Interviewer: The target is a nucleotidyltransferase from the PVC group, possibly one domain of it, and the binder is a 70-residue miniprotein.

Target: MRSDSISYIFDVAGNQLPHAGVDFLMIGGHAVNYYGFSRATIDVDFIVAAEDMGTVRTVMKEAGFSNISQSENVVFFNKPGTPVRVDFLQVDADTIRALLSDAHAVEYGGSTIKVPSLNDLISMKLFALKNGTAERWEKDFPDIAHLAAENNLDPEQDLKPLCERFADEGIYSKLAARIKELDHD

Starting binder: ERVSIEEVIDEAQRIFSERKNKFGERVLEQFFDRDANSRLTESRLESLAKAIENAGPKELVWLLYFLFIR

How does the binder sit?

Designer: Its fourth helix lies against the target's helices around Leu99, Met124 and Phe127, and its tail reaches the strands carrying Asp45 and Leu89. Its second helix meets the Glu72–Asn73 loop, and its third approaches Asn131. All structures and binding changes here are computed, not measured.

Interviewer: What does p.Trp62Phe do in the binder's fourth helix?

Designer: The modelled interface deteriorates. Trp62 rests against the target's Leu99, Asp120, Ser123, Met124, Phe127 and Phe166, whereas the mutant cannot be placed reliably. A single ring probably fills too little of this broad pocket.

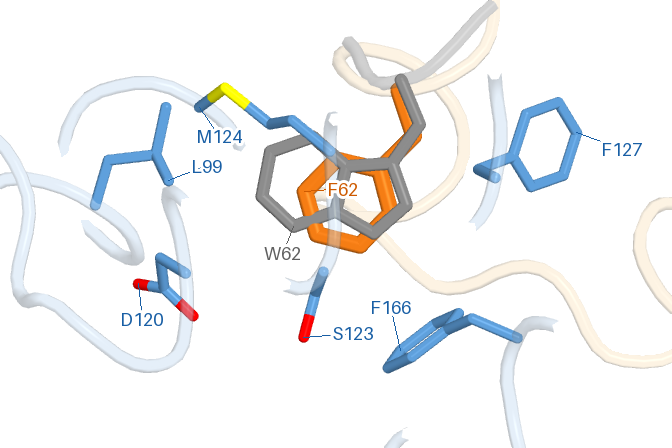
The p.Trp62Phe site with target Leu99, Met124 and Phe127, showing the old side chain in gray, the new in orange and target residues in blue. Dashes in these pictures mark polar contacts in a single prediction; the text counts only contacts that most of the models share.

Interviewer: And p.Phe66Tyr, a turn further along?

Designer: Predicted binding is reduced. Phe66 nestles against target Phe127, Ala128, Asn131 and Gly132. The mutant's position is uncertain, but the added hydroxyl may lack room or a partner.

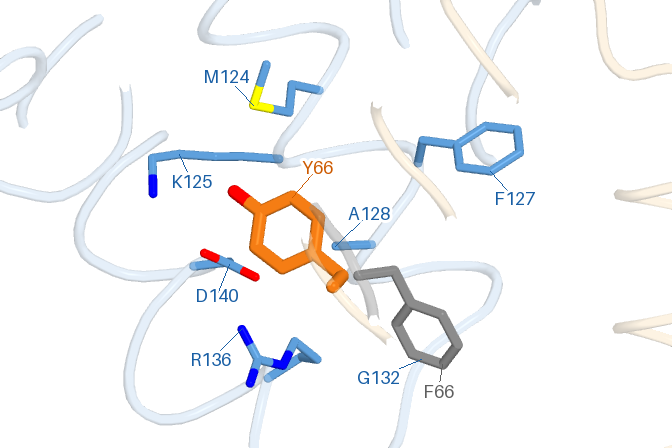
The p.Phe66Tyr replacement with target Phe127, Ala128 and Gly132.

Interviewer: What about p.Glu59Asp, p.Trp62Tyr and p.Leu63Phe together?

Designer: The calculation disfavors them and finds no dependable arrangement. They alter Glu59's salt bridge to target Arg165, the Trp62 pocket and Leu63's contact with target Phe127. Shrinking the tryptophan is again suspect, though this mutant cannot separate the effects.

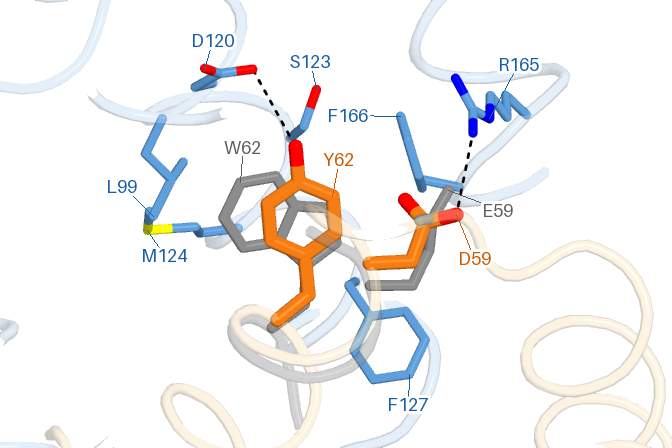
The p.Trp62Tyr and p.Glu59Asp replacements with target Met124, Phe127 and Arg165.

Interviewer: How do p.Ser47Leu, p.Pro57Arg and p.Tyr65Lys fare?

Designer: The trio is predicted to weaken binding, with the docking left unclear. In the baseline, Ser47 hydrogen-bonds to target Asn131 and Pro57 touches Thr95. Tyr65 lies against the target's Met124 and Ala128 and hydrogen-bonds to Lys125, Arg136 and Asp140. Any of these could matter.

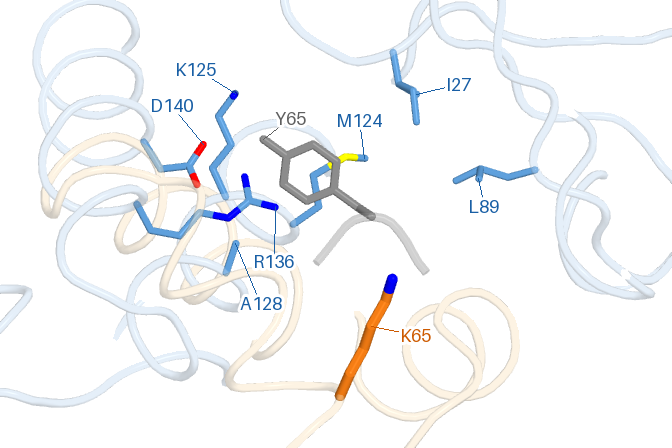
The p.Tyr65Lys replacement laid onto the baseline pose, with target Lys125, Arg136 and Asp140.

Interviewer: Suppose the rings stay aromatic, with p.Tyr65Phe, p.Phe66Trp and p.Phe68Tyr?

Designer: The modelled interface deteriorates, and no convincing complex emerges. Position 65 loses its hydrogen-bonding hydroxyl, 66 grows bulkier, and 68 gains a polar group where it met target Val74 and Phe76. Aromatic character alone seems insufficient.

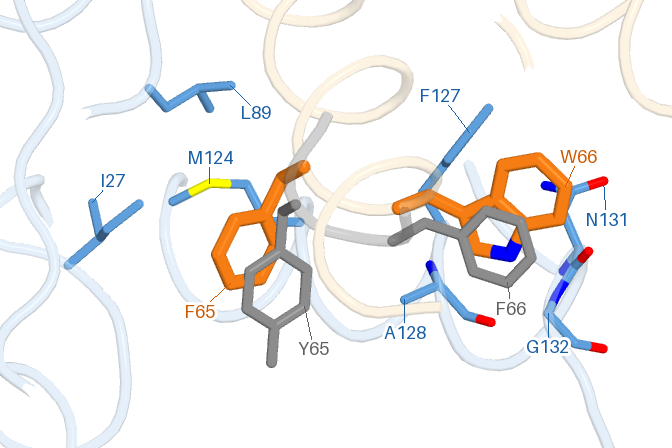
The p.Tyr65Phe and p.Phe66Trp replacements with target Met124, Phe127 and Ala128.

Interviewer: What happens with p.Arg44Glu in the third helix?

Designer: It is disfavored by the calculation. Arg44 hydrogen-bonds to the backbone of target Asn131, and glutamate cannot donate to a carbonyl. That is a plausible cause, though the mutant has no trustworthy placement.

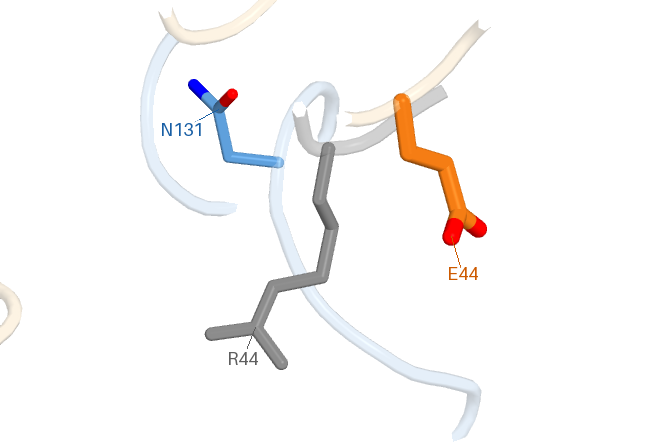
The p.Arg44Glu replacement laid onto the baseline pose, with target Asn131.

Interviewer: And p.Lys58Phe, early in the fourth helix?

Designer: Predicted binding is reduced, and the fit becomes doubtful. Lysine lays its carbon chain along target Ala98 and Leu99 while forming salt bridges with Asp102 and Asp120. Phenylalanine offers nothing to those acids.

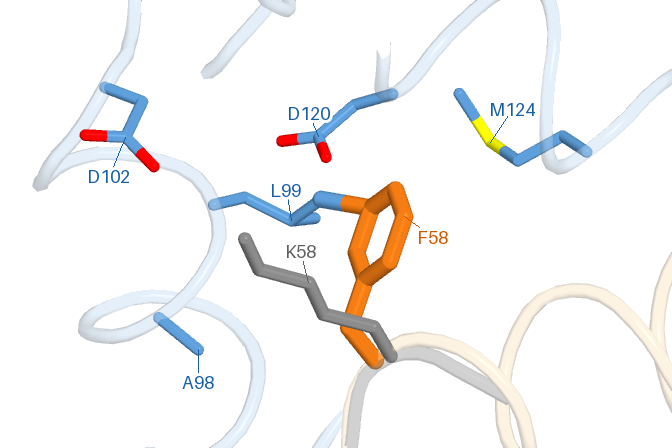
The p.Lys58Phe replacement with target Leu99, Asp102 and Asp120.

Interviewer: Next door, what does p.Glu59Lys do?

Designer: The reversal is predicted to weaken binding. Glu59 pairs with target Arg165 and leans on Phe166. The model cannot settle on a complex with lysine, which would presumably repel that arginine.

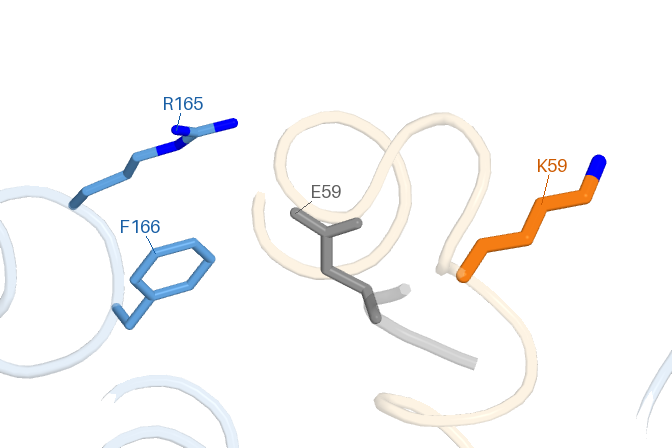
The p.Glu59Lys replacement with target Arg165 and Phe166.

Interviewer: How about p.Tyr65Arg alone?

Designer: The calculation disfavors it, leaving the orientation unresolved. Arginine might pair with target Asp140, but it would bring positive charge near Lys125 and Arg136 and remove the ring from Met124. The starting design remains the baseline.

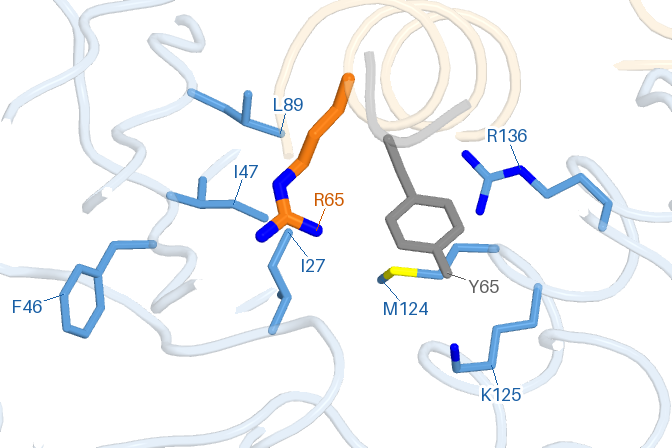
The p.Tyr65Arg replacement laid onto the baseline pose, with target Met124, Lys125 and Arg136.

Interviewer: What does p.Glu29Arg do in the second helix?

Designer: The modelled interface improves. Glu29 sits near the target's equally negative Glu72, and arginine turns that likely repulsion into a salt bridge. Elsewhere, Arg44 gains a hydrogen bond to the backbone of target Gly132 and Leu48 meets Phe127, while Ser47 and Phe68 each lose a hydrogen bond. This mutant becomes the baseline.

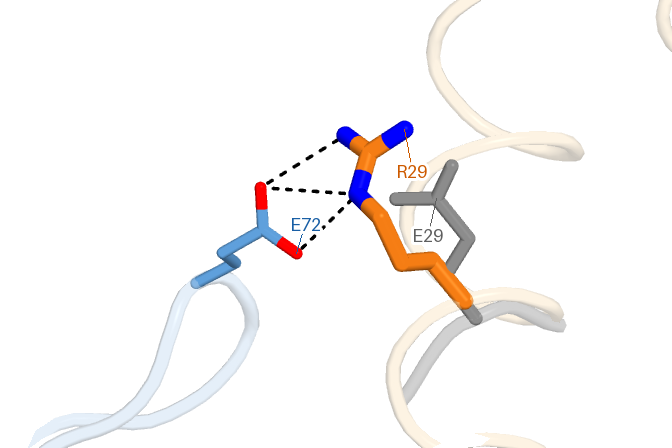
The p.Glu29Arg replacement with target Glu72.

Interviewer: On that background, what about p.Phe31Leu, p.Val61Ala and p.Arg70Gln?

Designer: Predicted binding is greatly improved, and all three are carried forward. Position 31, in the second helix, has no lasting target contact either way. Val61 presses on target Val91 and Leu99, whereas alanine only grazes Val91 and Thr95. At the tail, both arginine and glutamine brush the target's Arg136 and Lys139, and elsewhere Arg26 gains packing against Gln90. Closer seating or less repulsion might help, but the contacts do not explain so large a gain or single out one replacement.

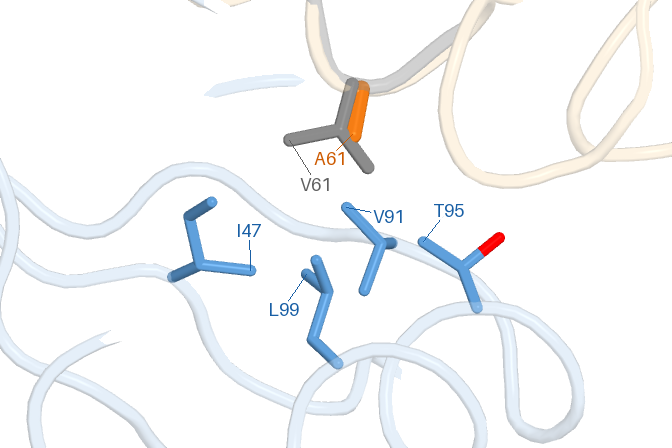
The p.Val61Ala replacement with target Val91, Thr95 and Leu99.

Interviewer: What does p.Glu59Asp do by itself?

Designer: It is predicted to weaken binding sharply, with no credible docking. Aspartate keeps the charge but is one carbon shorter, so it may struggle to reach target Arg165 and cover Phe166.

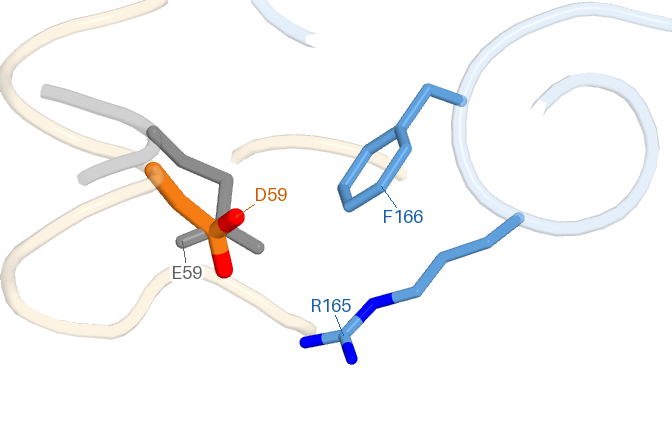
The p.Glu59Asp replacement with target Arg165 and Phe166.

Interviewer: And p.Phe23Leu in the second helix?

Designer: The modelled interface deteriorates markedly. Leucine retains the contacts with target Val91 and Asp92 but loses Thr95. Arg26 also lets go of target Gln90, and Phe68 of Leu89, although Tyr65 gains a backbone hydrogen bond to Arg136. The larger ring may brace this whole region.

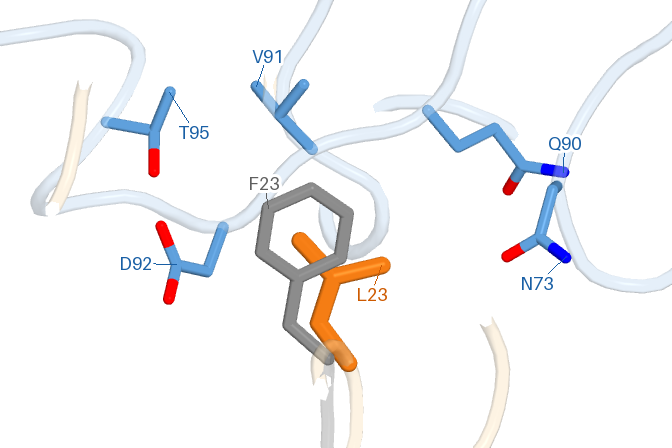
The p.Phe23Leu replacement with target Val91, Asp92 and Thr95.

Interviewer: How does p.Leu64Phe fare in the fourth helix?

Designer: The calculation strongly disfavors it. Leu64 tucks against target Asn73, close to the Leu89 strand. The mutant's placement is unreliable, perhaps because a rigid ring fits that space poorly.

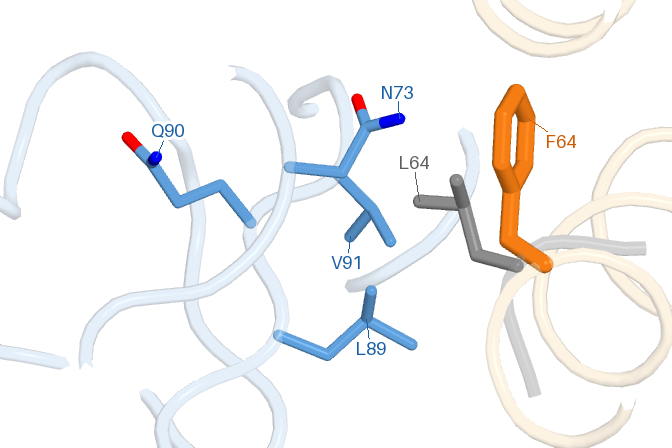
The p.Leu64Phe replacement with target Asn73 and Leu89.

Interviewer: And p.Leu64Glu at the same position?

Designer: Predicted binding is much reduced, again without a clear pose. Glutamate could bury an unpaired charge beside target Asn73. Together, these two mutants suggest that both leucine's shape and its nonpolar character matter.

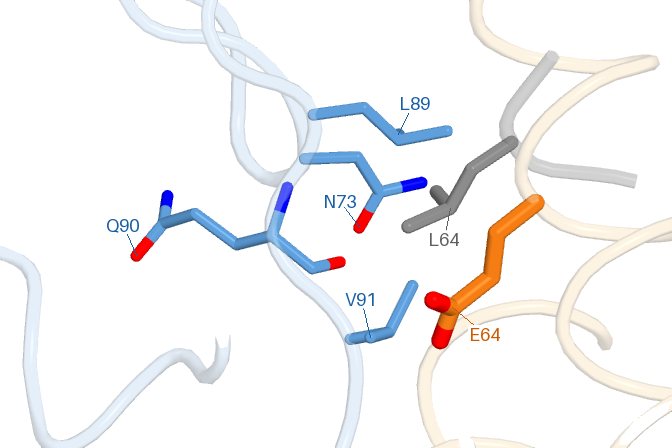
The p.Leu64Glu replacement with target Asn73 and Leu89.

Interviewer: What about combining p.Arg26Glu, p.Lys58Ile and p.Leu64Phe?

Designer: The modelled interface deteriorates severely, and the arrangement is uncertain. Arg26 hydrogen-bonds to target Asn73 and the backbones of Glu72 and Gln90, a donor role glutamate cannot fill. Isoleucine cannot maintain Lys58's salt bridge to target Asp120. However, p.Leu64Phe is costly alone, so the others' shares are unknown.

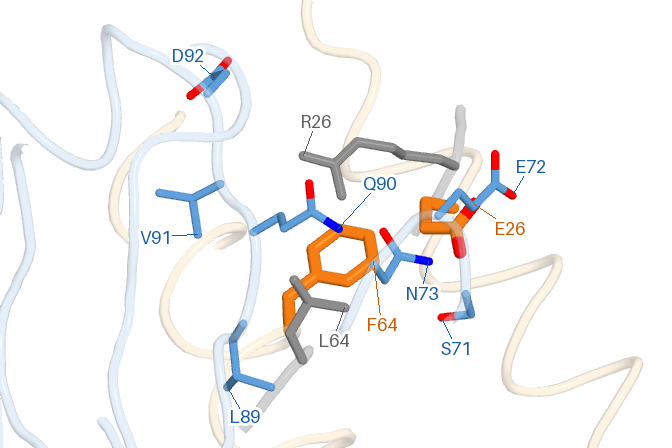
The p.Arg26Glu and p.Leu64Phe replacements laid onto the baseline pose, with target Glu72, Asn73 and Gln90.

Interviewer: And p.Phe23His, p.Arg26Lys and p.Tyr65Asn?

Designer: They are predicted to weaken binding greatly, and no firm geometry results. Histidine is smaller and more polar against target Val91, lysine offers fewer donors around Asn73, and asparagine probably falls short of Lys125 and Asp140. These possible costs cannot be disentangled.

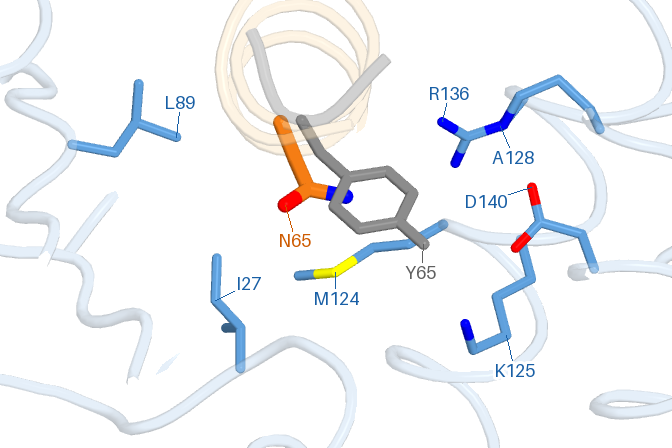
The p.Tyr65Asn replacement with target Met124, Lys125 and Asp140.

Interviewer: What does p.Leu63Phe do by itself?

Designer: It is favored by the calculation and is kept. Both side chains touch target Phe127, but a ring may offer it a broader surface. Pro57 also gains contact with target Asp94, and Phe68 with Asn73. The earlier triple mutant containing it probably suffered from its changes at 59 and 62.

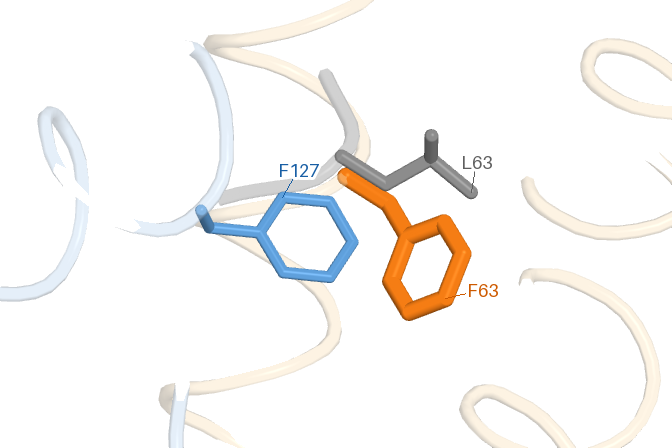
The p.Leu63Phe replacement with target Phe127.

Interviewer: Which design comes out best overall?

Designer: The one carrying p.Glu29Arg, p.Phe31Leu, p.Val61Ala, p.Leu63Phe and p.Arg70Gln. Its predicted binding is greatly improved over the start, and its interface is modelled with confidence.

Final binder: ERVSIEEVIDEAQRIFSERKNKFGERVLRQLFDRDANSRLTESRLESLAKAIENAGPKELAWFLYFLFIQ

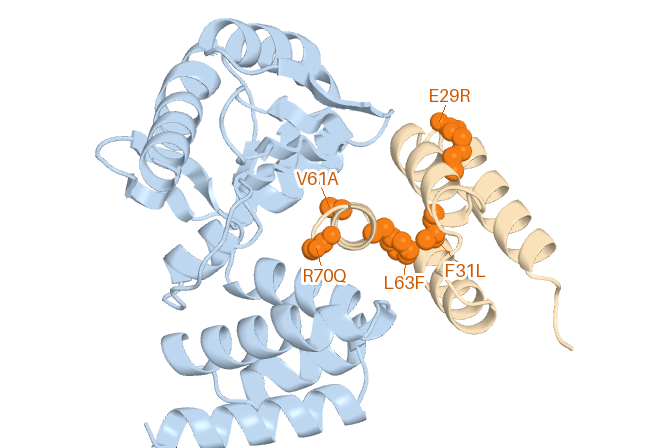
The final complex, with the target in pale blue, the binder in pale orange and the side chains that differ from the start as orange spheres.

Interviewer: What does this target want from a binder?

Designer: The predictions favor an aromatic core on the target's Met124–Phe127 face: tryptophan at binder position 62, phenylalanine at 63 and 66, and tyrosine at 65, whose hydroxyl reaches Lys125 and Asp140. Phe23 and Leu64 suit the neighboring patch around target Asn73 and Val91.

Around that core, they favor complementary charges with enough reach: Lys58 for target Asp102 and Asp120, Glu59 for Arg165, and Arg29 for Glu72. The binder's Arg26 and Arg44 supply hydrogen bonds to the target backbone. Leu31, Ala61 and Gln70 are supported only as a group.

The calculations argue against smaller side chains at 23 and 62, an added hydroxyl at 66, a ring or acid at 64, arginine at 65, losing the positive charge at 44 or 58, and shortening or reversing the acid at 59.